Interviewer: The target is a HicB-like antitoxin domain protein from Bacillota: MKTLSDYMKMNYRMEIVEDAEEGGFVVSFPELSGCLTCGDTKEKAIVNAIDAKRAWFEAALEAGMEINIPGAPSKDI
The starting antibody Fv is: VH: QVQLVQSGAEVKKPGASVKVSCKASGYSFTSYFISWVRQAPGQGLEWMGWIRLDYDDTSYNQKLQGRVTMTTDTSTSTAYMELRSLRSDDTAVYYCARHDYLLPYAFLYWGQGTLVTVSS VL: DIVMTQSPDSLAVSLGERATINCKSSQSLYHRLMGIIRLTWYQQKPGQPPKLLIYWASTRASGVPDRFSGSGSGTDFTLTISSLQAEDVAVYYCQSQRLRGYTFGQGTKLEIK

In silico complex, binder last:
């Protein structure tokens, strides 16, 4: 139904946190469980995060996993 | 299916350079990191560096600093590793490996290896 | 940077018995912000490239038999093969990841006793 291209156009929240202890930056998409990466600059970390999001969707689609829609509650219960 | 196919074996003399290729297929090449890992005969694995293919971003093992250059050709989905000023202890099998962020930083896909022999 | 030390350098284990391989890192591999342990195990059979076994210290890669398990935290890690099979004869490597690169342990050769 929805394709990789469809999901990549959706507005998932991105969080960027500086790692003061090890250096660099961690970038995550909290609405996509386990979708996170890092980089030694903000710019590199964001570039890595876009790739991580794409890879996350590819794996989820191949596995037939449920994919959250941005802003949706964590469960439909 | 992701495949990494490397160029054939090379024999070089000390002081020369070698350039090994790694052609990716079965997936978009420009969205991933390619690492190079070498293994001398009877020895363990040594990580040499990685390159990000659609952004000017590399990281090299400091032990090899100044002698190694990694490049890509996105039009052919091919990564290259060039090692200069070869020495006899550079004799090894050279592997390329792909790692994705989602399978985080693990080398899931490996090339078949390229034997580079450096001898007088 | 990080030093990865495996023990033993080699071991021989009878078929069907437990094999245990240890890996120690010079620094913690836990990433507090990412919530992951940056430790990976590979298997390499003669004449073949390495094969991914375990990532994040304890997560089996797809297609890896249940007899392989990983454990540990911080700096001390273990790869366990609960019931050794003939096809498990190989060299096993641990690997750490940091922001700027990767480091392999020296390898542990596993043979049938």
């Amino acid at each position: 139904m929805k394709t990789l291209s469809d999901y990549m156009k959706m507005n998932y929240r991105m969080e960027i946190v500086e790692d003061a202890e090890e250096g660099g930056f961690v970038v995550s998409f909290p609405e996509l469980s386990g979708c996170l990466t890092c980089g030694d600059t903000k710019e590199k970390a964001i570039v890595n995060a876009i790739d991580a999001k794409r890879a996350w969707f590819e794996a989820a689609l191949e596995a037939g996993m449920e994919i959250n829609i941005p802003g949706a509650p964590s469960k439909d219960i | 299916q992701v495949q990494l196919v490397q160029s054939g074996a090379e024999v070089k003399k000390p002081g020369a350079s070698v350039k090994v290729s790694c052609k990716a297929s079965g997936y978009s090449f420009t969205s991933y990191f390619i690492s190079w890992v070498r293994q001398a005969p009877g020895q363990g694995l040594e990580w040499m560096g990685w390159i990000r293919l659609d952004y000017d971003d590399t990281s090299y093992n400091q032990k090899l600093q100044g002698r190694v250059t990694m490049t890509t050709d996105t039009s052919t989905s091919t990564a290259y590793m060039e090692l200069r000023s070869l020495r006899s202890d550079d004799t090894a099998v050279y592997y390329c490996a792909r790692h994705d962020y989602l399978l985080p930083y693990a080398f899931l896909y490996w090339g078949q290896g390229t034997l580079v022999t450096v001898s007088s | 940077d990080i030093v990865m030390t495996q023990s033993p350098d080699s071991l021989a284990v009878s078929l069907g018995e437990r094999a245990t391989i240890n890996c120690k890192s010079s620094q913690s591999l836990y990433h507090r912000l990412m919530g992951i342990i940056r430790l990976t195990w590979y298997q390499q059979k003669p004449g073949q490239p390495p094969k991914l076994l375990i990532y994040w210290a304890s997560t089996r890669a797809s297609g890896v038999p249940d007899r392989f398990s990983g454990s540990g935290s911080g700096t001390d890690f273990t790869l366990t093969i609960s019931s050794l099979q003939a096809e498990d004869v190989a060299v096993y490597y641990c690997q750490s990841q940091r922001l700027r690169g990767y480091t392999f342990g020296q390898g542990t050769k596993l043979e049938i006793k």
Where is the site?

Designer: It spans the target's strands around Asp19 and Cys38, loops carrying Glu21, Glu22 and Asp40, and a helical face from Lys44 to Ala59. All structures here are modeled, so every binding effect is a prediction. Antibody residues are tagged VH or VL and numbered sequentially along each chain; untagged residues are the target's.

Interviewer: The first round is VL His31Val + Leu33Arg. What happens?

Designer: In CDR-L1, VL His31 hydrogen-bonds to Asp19, while VL Leu33 rests against Val17, Asp19 and Val26. The pair ranks far worse. No reliable pose emerges; losing a hydrogen bond and putting charge on a greasy patch could both contribute.

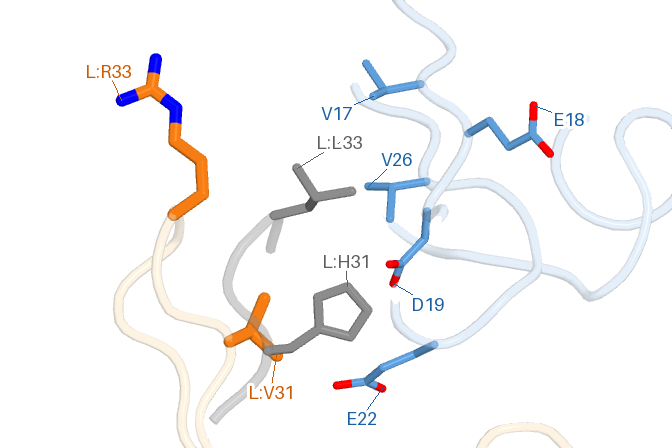
VL His31Val + Leu33Arg overlaid on the earlier pose near Val17, Asp19 and Val26, with old side chains gray, new ones orange and target residues blue. Only one of the repeated predictions is pictured each time, with dashes for its possible hydrogen bonds; only those that persist from model to model count as bonds in the text.

Interviewer: And VL Arg38Gln?

Designer: This CDR-L1 arginine forms a salt bridge with Glu22. The mutation is predicted to destabilize the complex. Its placement becomes uncertain, probably because neutral glutamine cannot replace that charge pairing.

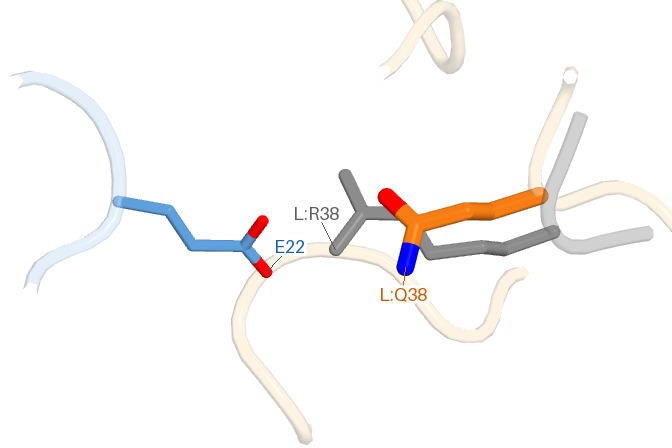
VL Arg38Gln beside Glu22.

Interviewer: What about VL His31Arg + Arg98Asn?

Designer: VL His31 bonds to Asp19, and VL Arg98 in CDR-L3 pairs with Glu22. The ranking hardly moves. VL Arg31 bridges to Asp19, touches Glu22 and Cys38, and bonds to Gly23's backbone, but VL Asn98 has no lasting contact and VL Leu33 leaves Val17. Gains and losses may cancel.

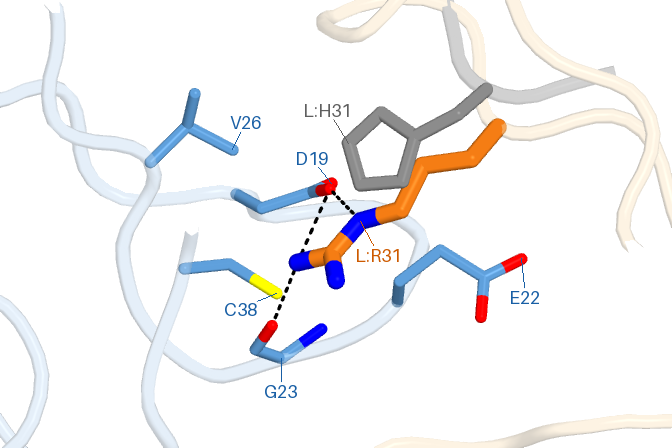
VL His31Arg with Asp19, Glu22, Gly23 and Cys38.

Interviewer: VH Tyr101Leu + Tyr105Ile?

Designer: Both sit in CDR-H3, with VH Tyr101 against Ala52 and VH Tyr105 hydrogen-bonded to Thr37. Predicted binding is about the same. VH Leu101 meets Asn48 and VH Ile105 makes no stable contact, suggesting neither tyrosine is essential.

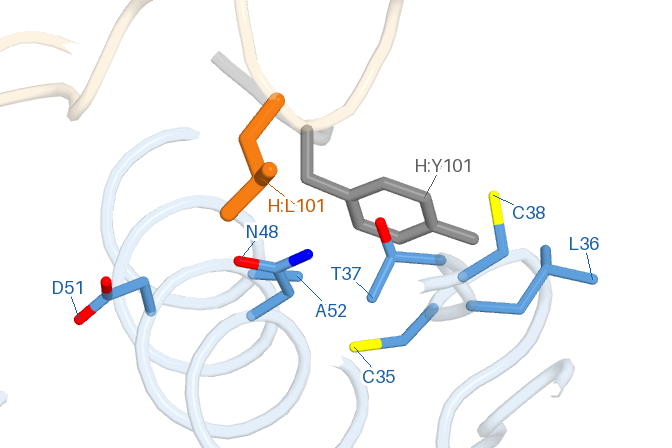
VH Tyr101Leu near Asn48, Asp51 and Ala52.

Interviewer: How does VL Arg98Asn fare alone?

Designer: The arginine's partner is Glu22, and this variant ranks level with the parent sequence. The bridge disappears, perhaps cheaply because VL Arg38 also serves that glutamate.

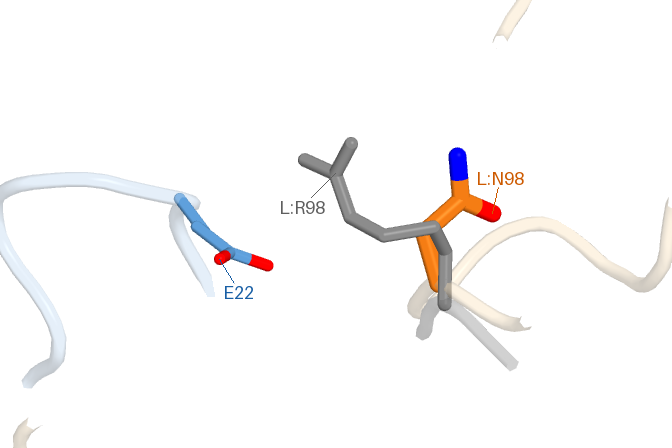
VL Arg98Asn beside Glu22.

Interviewer: And VH Tyr105His?

Designer: The tyrosine bonds to Thr37. Predicted stability is essentially unchanged. Histidine only grazes Thr37, so that bond again looks dispensable.

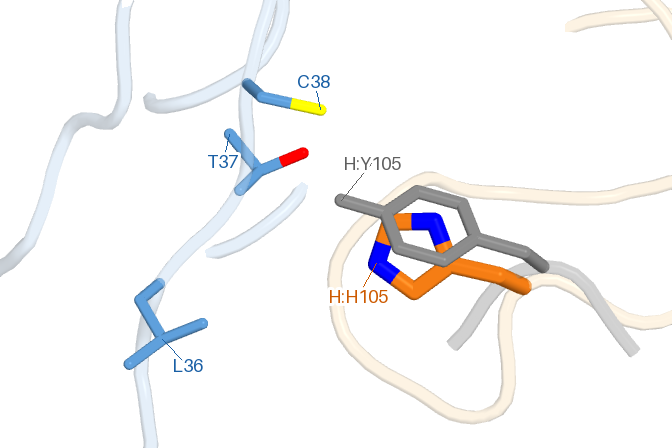
VH Tyr105His near Leu36, Thr37 and Cys38.

Interviewer: What does VH Phe33Tyr do?

Designer: This CDR-H1 ring lies against Asn48. The mutation is predicted to stabilize the complex and enters the parent sequence. Tyrosine keeps the packing and adds a hydrogen bond to Asn48, whose amide likely welcomes the hydroxyl.

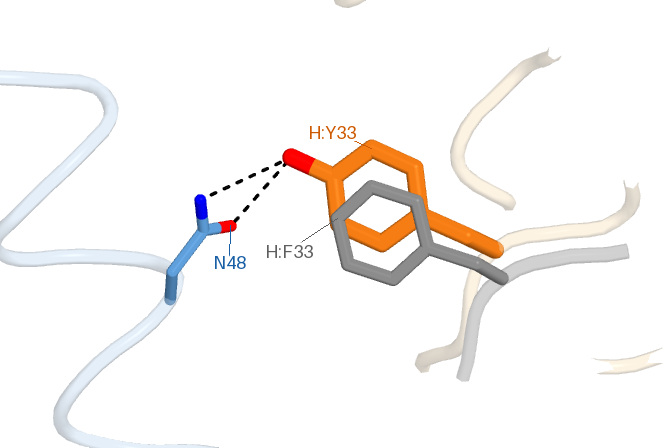
VH Phe33Tyr beside Asn48.

Interviewer: VL Leu99Asn + Arg100Glu?

Designer: In CDR-L3, VL Leu99 covers Glu22, Gly23, Gly39 and Asp40, with a backbone bond to Glu22, while VL Arg100 bridges to Asp40. This variant is predicted to bind worse. The asparagine just brushes Glu22, and the glutamate sits near negative Asp40. Lost packing and repulsion are both plausible causes.

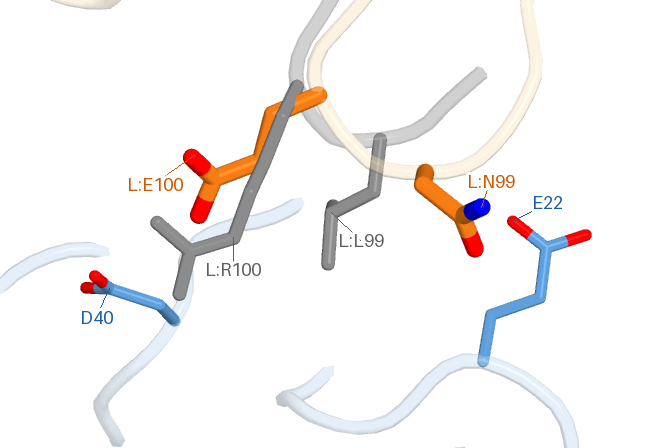
VL Leu99Asn + Arg100Glu near Glu22 and Asp40, with the earlier antibody overlaid on the new pose.

Interviewer: What about VH Asp57Gln?

Designer: This CDR-H2 aspartate lies against Lys44 in a salt bridge. Replacing it ranks far worse. No trustworthy pose remains, suggesting the charge pair anchors VH to the helix.

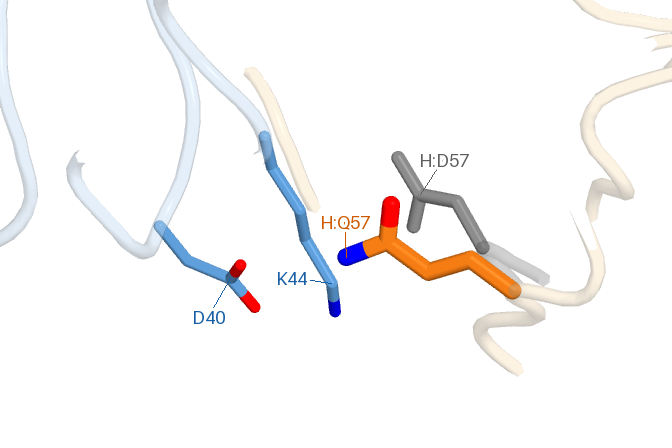
VH Asp57Gln overlaid on the earlier pose near Asp40 and Lys44.

Interviewer: VH Tyr105Ser + VL Leu99Tyr?

Designer: VH Tyr105 now bonds to Thr37 and Cys38's backbone; VL Leu99 covers the Gly23 and Gly39 patch. Together the mutations are predicted to destabilize the complex. Serine loses contact, while VL Tyr99 bonds to Asp19 and touches Glu22, Gly24, Cys38 and Gly39 but leaves Gly23 and Asp40. The ring may fit awkwardly, though neither mutation is isolated.

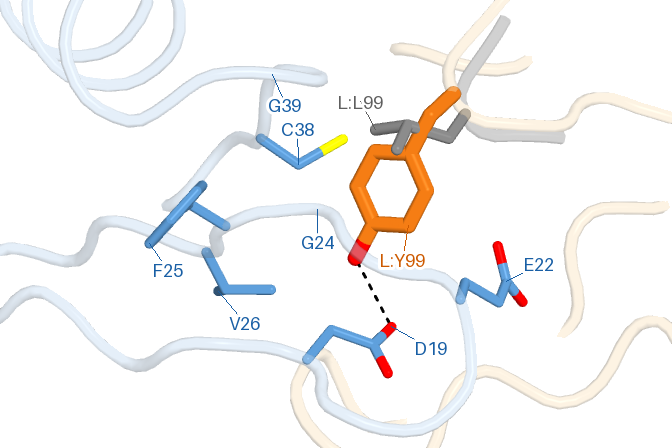
VL Leu99Tyr among Asp19, Glu22, Gly24, Cys38 and Gly39.

Interviewer: And VH Arg52Lys?

Designer: This CDR-H2 arginine contacts Val47 and pairs with Asp51. Lysine ranks better, so the parent sequence takes it. It keeps the salt bridge and bonds to Asn48, while VH Ser31 gains contacts with Asp51 and Arg54. The smaller charged tip may seat VH more snugly, although VH Tyr105 loses its hydrogen bonds.

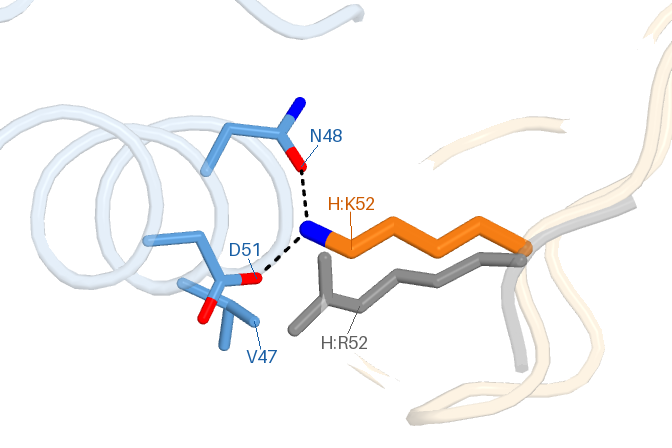
VH Arg52Lys with Val47, Asn48 and Asp51.

Interviewer: VL Leu99Ile?

Designer: Leucine touches Gly23, Gly39 and Asp40, and its backbone bonds to Glu22. The swap leaves the ranking about where it is. Isoleucine keeps that bond and trades Gly23 for Glu22 and Cys38, so similar aliphatic bulk seems sufficient.

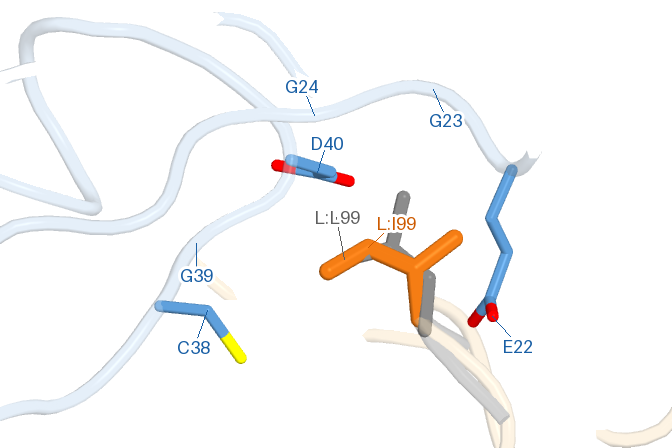
VL Leu99Ile near Glu22, Cys38, Gly39 and Asp40.

Interviewer: What about VH Tyr105Phe + VL Arg98Asn?

Designer: VH Tyr105 now only skims Cys38, and VL Arg98 pairs with Glu22. The combination is predicted to bind better, and both join the parent sequence. Neither new residue holds a contact, and VL Leu99's backbone bond and VL Arg100's salt bridge vanish, so contacts don't explain the gain. VL Arg98Asn alone is neutral in an earlier background, which hints at the phenylalanine without establishing it.

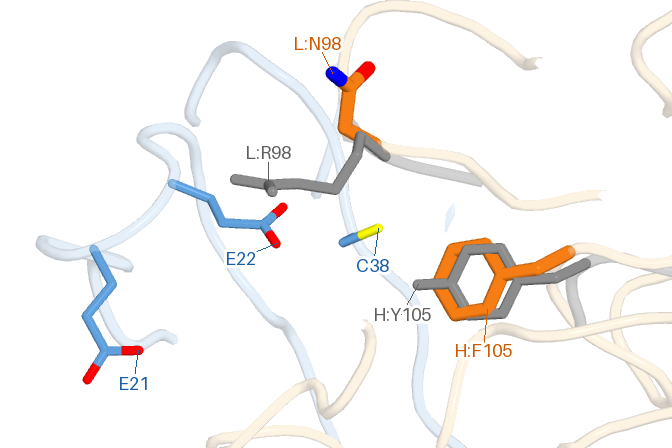
VH Tyr105Phe + VL Arg98Asn with Glu21, Glu22 and Cys38.

Interviewer: VH Lys52Glu + Leu102Ile?

Designer: VH Lys52 engages Asn48 and Asp51, while VH Leu102 in CDR-H3 lightly touches Ala55, Trp56 and Ala59. The result ranks far worse. Isoleucine nestles against Cys35, Ala52, Ala55 and Trp56, but glutamate faces Asp51. Turning attraction into repulsion is the likelier cause.

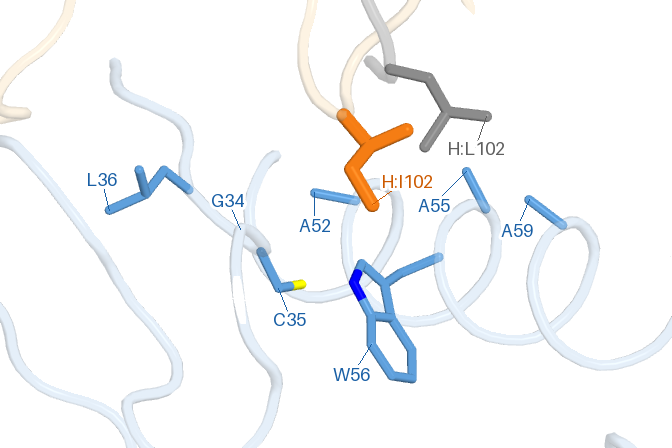
VH Leu102Ile near Cys35, Ala52, Ala55 and Trp56.

Interviewer: And VH Phe29Ser?

Designer: This CDR-H1 phenylalanine has no persistent target contact. Its replacement is predicted to bind worse. Serine bonds to Glu58 and VH Thr30 reaches Asp51 and Arg54, though VH Ser31 leaves Asp51. Phenylalanine here usually supports the loop from within, so losing that support may outweigh the new contacts.

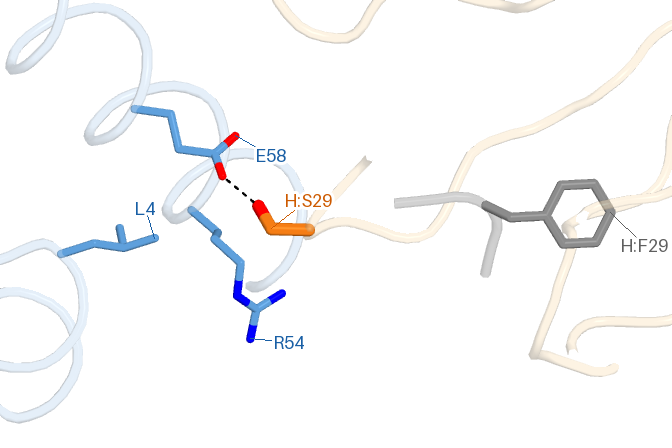
VH Phe29Ser near Arg54 and Glu58, with the earlier antibody overlaid on the new pose.

Interviewer: Which design ranks best overall?

Designer: The one with VH Phe33Tyr + Arg52Lys + Tyr105Phe + VL Arg98Asn. It ranks far better than the start, with a confidently modeled interface: VH: QVQLVQSGAEVKKPGASVKVSCKASGYSFTSYYISWVRQAPGQGLEWMGWIKLDYDDTSYNQKLQGRVTMTTDTSTSTAYMELRSLRSDDTAVYYCARHDYLLPFAFLYWGQGTLVTVSS VL: DIVMTQSPDSLAVSLGERATINCKSSQSLYHRLMGIIRLTWYQQKPGQPPKLLIYWASTRASGVPDRFSGSGSGTDFTLTISSLQAEDVAVYYCQSQNLRGYTFGQGTKLEIK

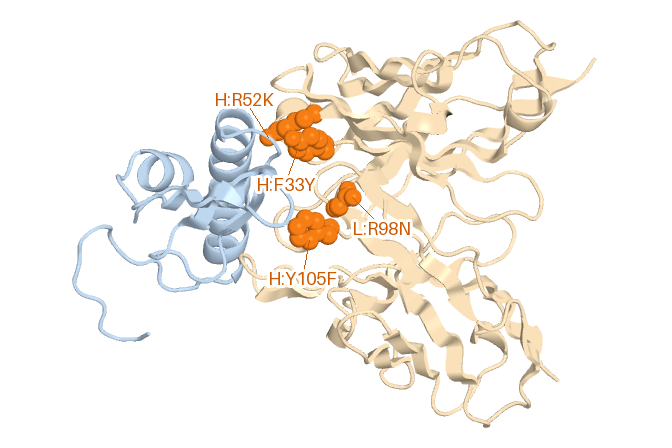
The final complex, with the target pale blue, the antibody pale orange and mutated side chains as orange spheres.

Interviewer: So what does this target want?

Designer: On the helix, the predictions favor tyrosine at VH 33 for Asn48, lysine at VH 52 for Asn48 and Asp51, and aspartate at VH 57 for Lys44. Across the strands and acidic loops, they favor arginine at VL 38, a hydrogen-bond donor at VL 31, and aliphatic side chains at VL 33 and 99, though the evidence for VL 31 and 33 comes from paired mutations. VL Arg32 on Glu21, VL Met34 on the strands and VH Tyr55 on Val47 also make contact but are untested. VL 98 and VH 105 need no direct target contact.

The predictions argue against breaking the Lys44 or VL Arg38 charge pairs, adding acidic residues at VH 52 or VL 100, and trading the ring at VH 29 for a surface hydrogen bond.